User: A phenylalanine on a strand, with arginines nearby, marks this site on bacterial small ribosomal subunit protein bS16.

Target: MVRLRLRRMGAKKAPFFRVVAAEASSPRDGRFIEVLGHYNPTKDPQIIELKEDRIRYWLGVGAQPSDTVRSLFRQKGLLKQDQNEDAQPEDAESDAPSEE

Starting minibinder: ESLLDRAIRRFVREAARIARRIRSGEEASRFMEIISEEARRFVIRYAGREPDEEDIEDFAVLLLFRDAEMAADHLRRIIERLR

Co-folded model of the target and the binder:
Amino acid sequence: MVRLRLRRMGAKKAPFFRVVAAEASSPRDGRFIEVLGHYNPTKDPQIIELKEDRIRYWLGVGAQPSDTVRSLFRQKGLLKQDQNEDAQPEDAESDAPSEE
Amino acid sequence: ESLLDRAIRRFVREAARIARRIRSGEEASRFMEIISEEARRFVIRYAGREPDEEDIEDFAVLLLFRDAEMAADHLRRIIERLR
Repeated sequence: MVRLRLRRMGAKKAPFFRVVAAEASSPRDGRFIEVLGHYNPTKDPQIIELKEDRIRYWLGVGAQPSDTVRSLFRQKGLLKQDQNEDAQPEDAESDAPSEE
Repeated sequence: ESLLDRAIRRFVREAARIARRIRSGEEASRFMEIISEEARRFVIRYAGREPDEEDIEDFAVLLLFRDAEMAADHLRRIIERLR
């Protein structure tokens, strides 16, 4: 099972995190499959960068986000959109003349 | 409401108040150090065991995200898993 989690990088007094896809059995600081973004809480404003297409891929194949990643994705609008976007997809704009 | 739930709510409310006043990266870093130690002690007190460092760090990050409700839920799950 693949999980999406924060992986701590940086020094103890200068925390920096990567969002990664990793096997659920992997240690937090062990191997991971793919880097999906990063979070730097030491800046003002905080830096949050996410690879949306890669995140949507992993969510679509059933990867489970941790609580922190879920909170982060919700703030960036990734969770609700990835499940509900298909209600009226882009191609459906021609298709949803029921438009709309 | 259990004594644990009330204790969690009080702890998280105060921690969230502090997090909202953070204005710099240095303050955020100091907050994470302090809150991680406080949360670690909290978990030991109510669960009787050392929490995973990752779980404690995630709690601190949720407070930096200003998601106090999820931070409280997260802390409760840590303690219940360890009991």

How do they meet?

Reply: Binder Met32, Glu57 and Val61 cover that residue, target Phe17, while binder helix 3 also lies against target Thr68. All structures and outcomes here are model predictions, untested by experiment.

User: Binder Glu54 packs on target Arg28, and Asp58 on Thr68. Predict the consequence of E54M/D58I.

Reply: Probably far weaker engagement, with no reliable pose. Losing two acids beside a basic surface may explain it.

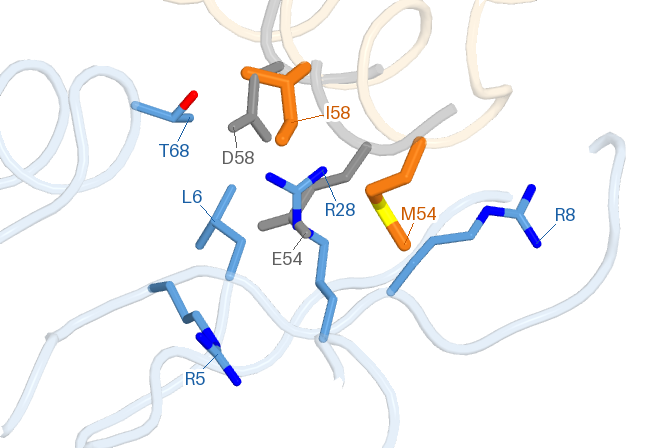
E54M/D58I near target Arg28 and Thr68, with old side chains gray, new ones orange and target residues blue. Dashes in these pictures mark polar contacts in a single prediction; the description keeps to bonds found in a majority of the models.

User: Binder Gly25 grazes target Pro41, Thr42 and Lys43. Does G25I/D58S, which also replaces Asp58, bind more tightly than the starting design?

Reply: No; predicted binding is weaker and the pose uncertain. Isoleucine may crowd that loop, or Asp58 may be missed.

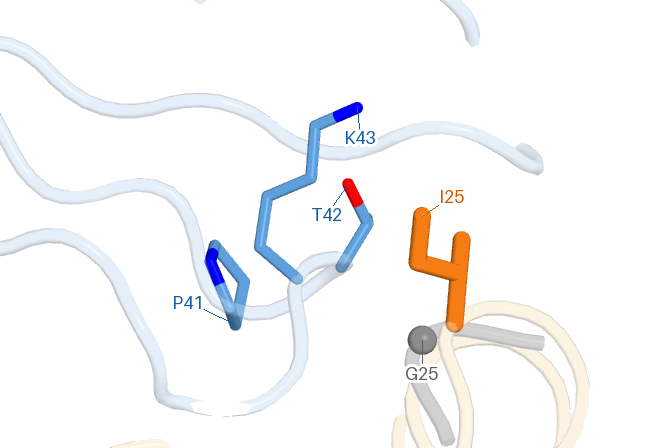
G25I laid onto the earlier pose, beside target Pro41, Thr42 and Lys43.

User: Binder Ala68 makes no steady contact. Would A68P tighten or loosen the grip?

Reply: Tighten it, the prediction says, making this the current lead. Pro68 makes no steady contact either, but the binder shifts: Ser29 hydrogen-bonds to target Arg8 and Glu54 pairs with Arg3, while Met32 leaves Phe17. Proline may stiffen the start of helix 4.

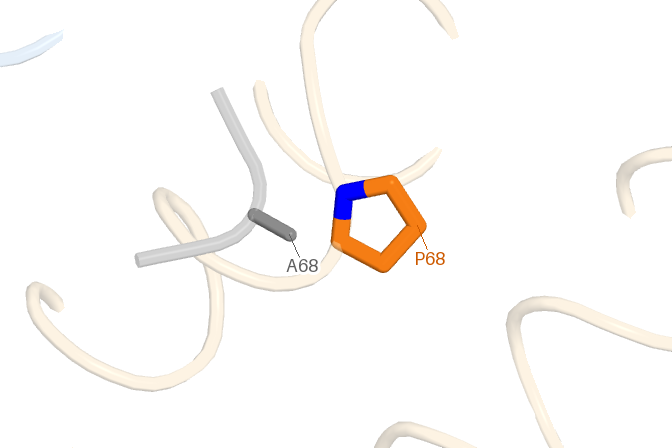
A68P, with no target residue close enough to draw.

User: Binder Asp58 now hydrogen-bonds to target Ser66 and Thr68, and Arg66 to Ser71 and Gln75. True or false: with D58E/R66G, the binder no longer binds as well as the current lead.

Reply: True, it is predicted to bind less well. The pose shifts; Glu58 keeps the Ser66 bond and a backbone bond to Thr68, but Gly66 loses steady contact. Removing arginine's hydrogen bonds plausibly contributes.

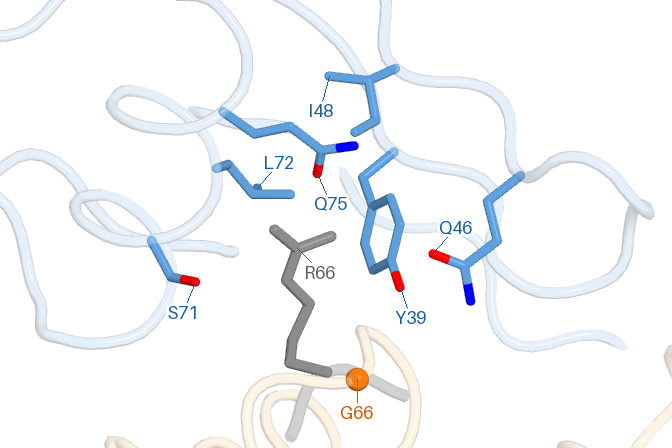
R66G near target Ser71, Leu72 and Gln75.

User: Binder Glu54 pairs with target Arg3 and Arg5, and Asp58 bonds to Ser66 and Thr68. What should E54W/D58Y do?

Reply: Probably weaken engagement greatly; no dependable pose emerges. Bulky aromatics seem poor substitutes for these acids.

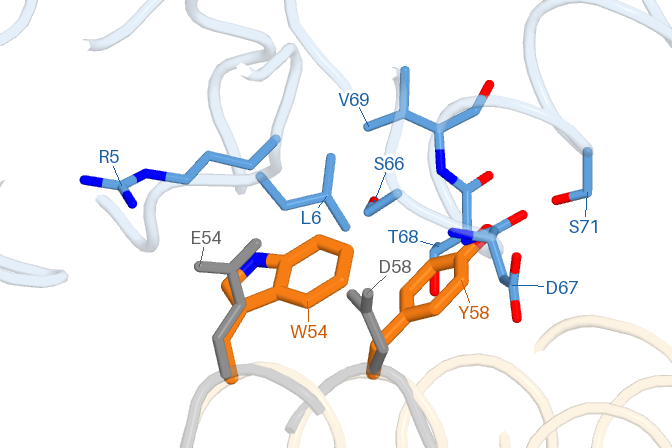
E54W/D58Y laid onto the earlier pose, near target Arg5, Ser66 and Thr68.

User: Binder Leu62 rests on target Thr68, and Arg66 on Ser71 and Leu72. Does L62M/R66E bind more tightly?

Reply: No; modelled binding is much weaker, without a settled pose. Charge reversal could disrupt Arg66's hydrogen bonds, though methionine may share the blame.

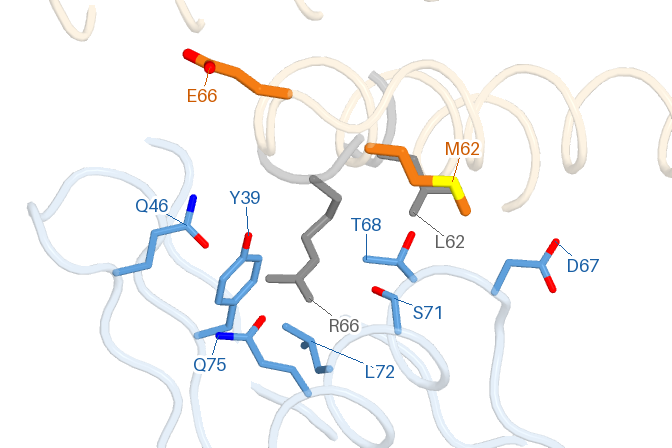
L62M/R66E laid onto the earlier pose, near target Thr68, Ser71 and Gln75.

User: Binder Glu26 shares a backbone hydrogen bond with target Lys13. Would E26Q tighten or loosen the grip?

Reply: Neither, likely, so the current lead stays. Gln26 keeps that bond, which needs no side-chain charge.

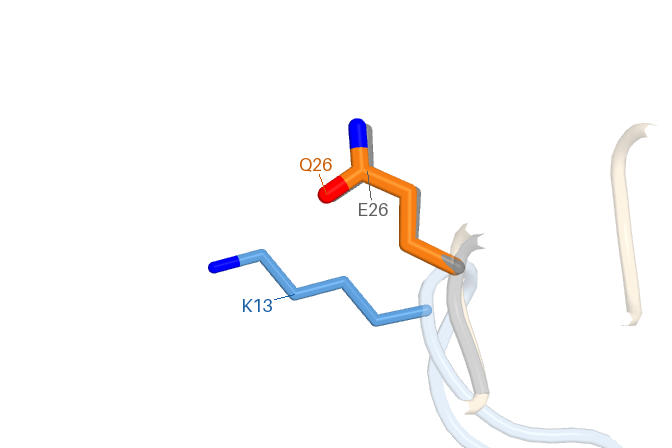
E26Q beside target Lys13.

User: Binder Phe65 packs on target Pro15 and Pro41, its backbone bonding to Gln46; Glu69 has no steady partner. True or false: F65Q/E69R binds less well.

Reply: False; it is predicted to bind better and becomes the current lead. In a shifted pose, Gln65 packs on target Tyr39, Thr68 and Leu72 and hydrogen-bonds to Ser71, Gln75 and Thr68's backbone. Arg69 touches Asp86, and binder Arg23 pairs with Asp44. Glutamine seems to suit this partly polar patch, but neither mutation is tested alone.

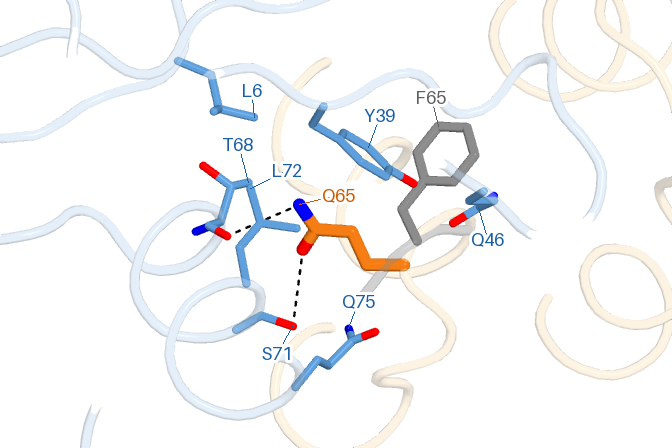
F65Q near target Tyr39, Thr68, Ser71 and Leu72, with the old binder laid onto the new pose.

User: Binder Asp67 hydrogen-bonds to target Ser71. Predict the effect of D67M.

Reply: Probably far weaker engagement, with no trustworthy pose. Methionine is a poor hydrogen-bond partner, so this loop position likely needs its polar group.

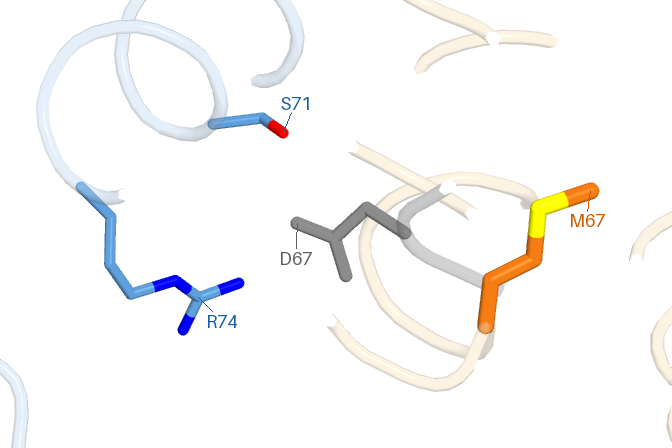
D67M laid onto the earlier pose, near target Ser71 and Arg74.

User: Binder Glu33 lacks steady contact; Leu64 packs on target Pro41, its backbone bonding to Gln46. Does E33A/L64E bind more tightly?

Reply: No; computed binding is far weaker and the placement unclear. A charge against the nonpolar proline ring may be costly.

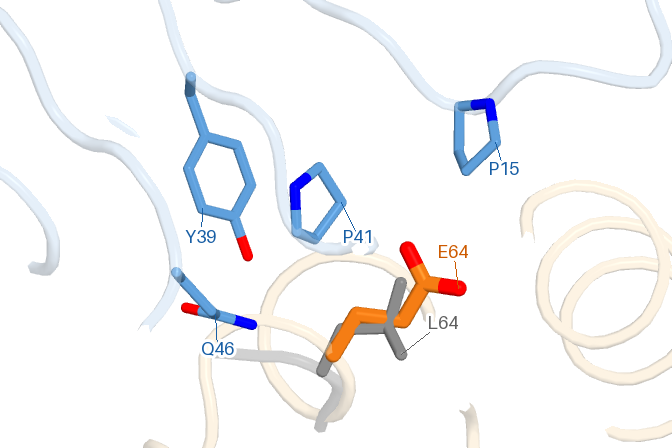
L64E near target Pro41 and Gln46.

User: Binder Glu57 forms salt bridges with target Arg8 and Arg28, and His74 hydrogen-bonds to target Asp67. Would E57M/H74E tighten or loosen the grip?

Reply: Loosen it sharply, by prediction, leaving no reliable pose. Methionine cannot form those bridges, and Glu74 would probably repel the target's aspartate.

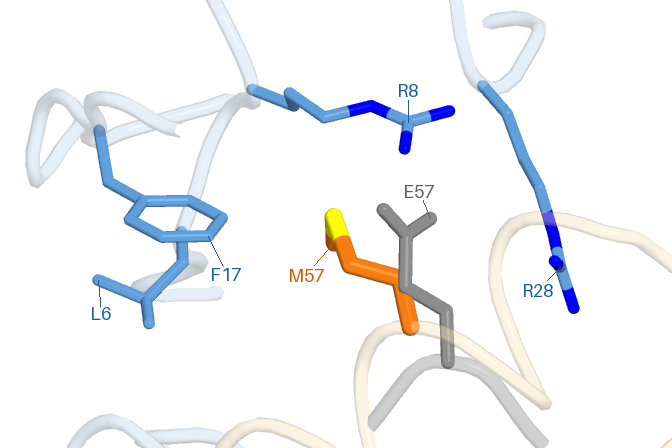
E57M near target Arg8, Phe17 and Arg28.

User: Binder Val61 packs on target Phe17 and Thr68, and Arg77 pairs with target Asp67. True or false: V61Y/R77Y binds less well.

Reply: True, much less well in the model, which finds no convincing pose. Tyrosine may overfill valine's space, and cannot replace arginine's charge.

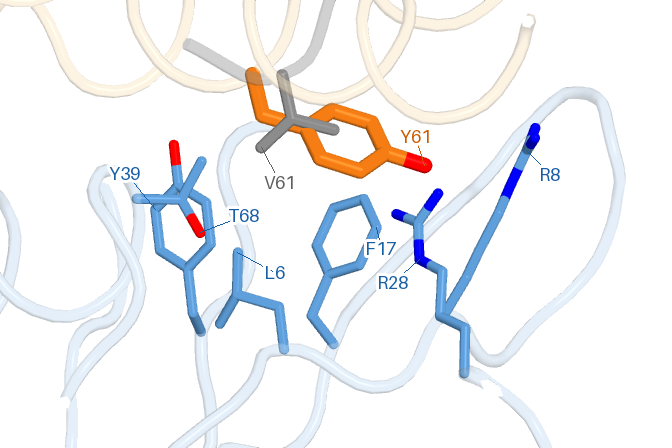
V61Y near target Phe17, Tyr39 and Thr68.

User: Binder Ser24 only brushes target Thr42. What follows from S24Q?

Reply: Probably weaker engagement. Gln24 still just brushes Thr42, while binder Met32 loses target Phe17. The local contacts don't explain why.

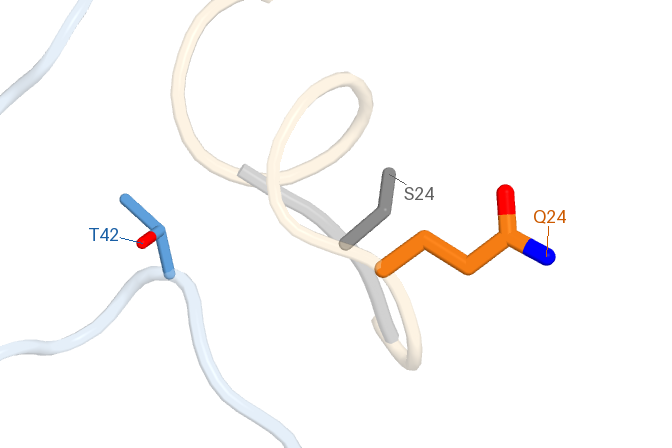
S24Q beside target Thr42.

User: Binder Gly25 shares a backbone hydrogen bond with target Thr42, and Leu64 rests on Pro41. Does G25A/L64Y bind more tightly?

Reply: No; predicted binding is far weaker. Tyr64 packs on Pro41 and bonds to its backbone, but the backbone bonds to Thr42 and Gln46 disappear. Added bulk may hold the target loop away.

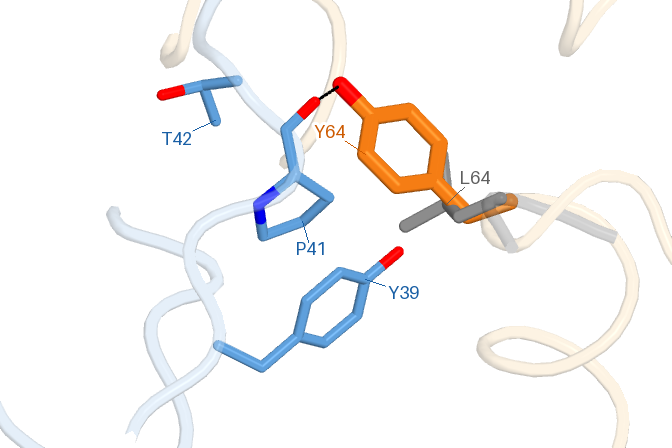
G25A/L64Y, showing Tyr64 near target Tyr39, Pro41 and Thr42.

User: Binder Ala28 skims target Pro15 and Pro41; Glu53 makes no steady contact. Would A28V/E53P tighten or loosen the grip?

Reply: Tighten it, as modelled, so this becomes the current lead. Val28 packs on Pro15, Pro41 and Thr42, apparently filling a gap. Pro53 has no steady partner, but might help by stiffening helix 3's start.

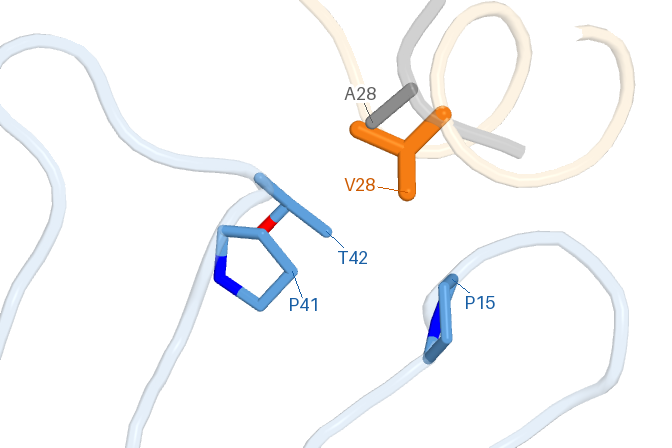
A28V near target Pro15, Pro41 and Thr42.

User: Binder Leu62 packs on target Asp67 and Thr68, and Arg77 pairs with that aspartate. True or false: L62M/R77K binds less well.

Reply: True; expected binding is far weaker. Met62 keeps both contacts, but Lys77 scarcely reaches the aspartate. The lost salt bridge is a plausible cause, although both mutants containing L62M fare badly.

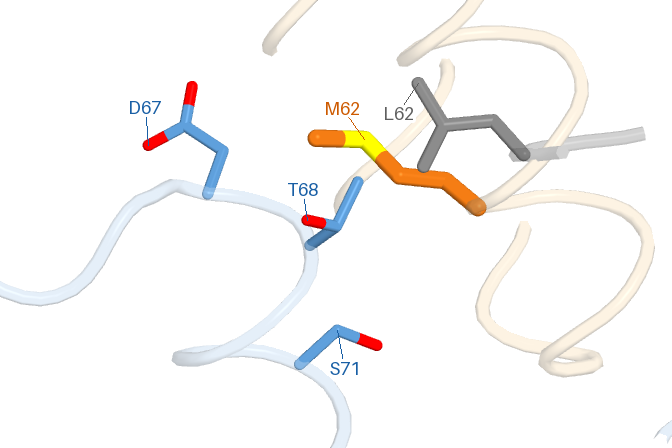
L62M near target Asp67, Thr68 and Ser71.

User: Which design comes out best?

Reply: The one carrying A28V/E53P/F65Q/A68P/E69R, with a confidently modelled interface and far better predicted binding than the start.

Final binder: ESLLDRAIRRFVREAARIARRIRSGEEVSRFMEIISEEARRFVIRYAGREPDPEDIEDFAVLLLQRDPRMAADHLRRIIERLR

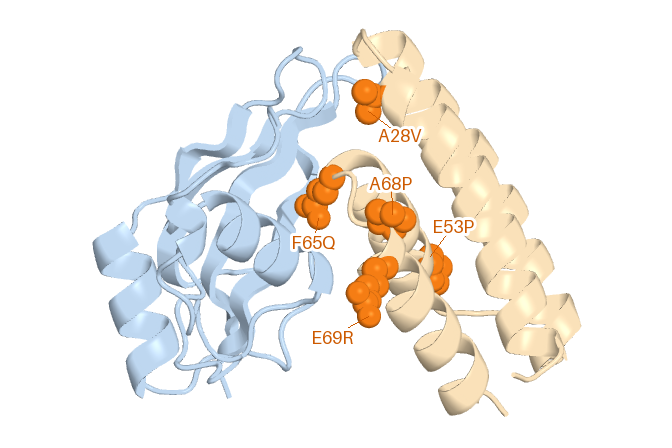
The final complex, target pale blue and binder pale orange, with side chains that differ from the start as orange spheres.

User: What does this target want?

Reply: The predictions favor modest nonpolar binder side chains at the center: Val28 against the target's prolines, Met32 and Val61 on Phe17, and Leu62 on Thr68. Around them, they favor binder Glu57 facing Arg8 and Arg28, Gln65 and Asp67 bonding to Ser71, and His74 and Arg77 meeting target Asp67. Prolines near the binder's helix starts appear helpful.

They disfavor replacing binder Asp67 with methionine, enlarging Ser24 and, judging only from paired mutations, stripping the acids at 54, 57 and 58, adding bulk at 25, 61 or 64, or shortening Arg77.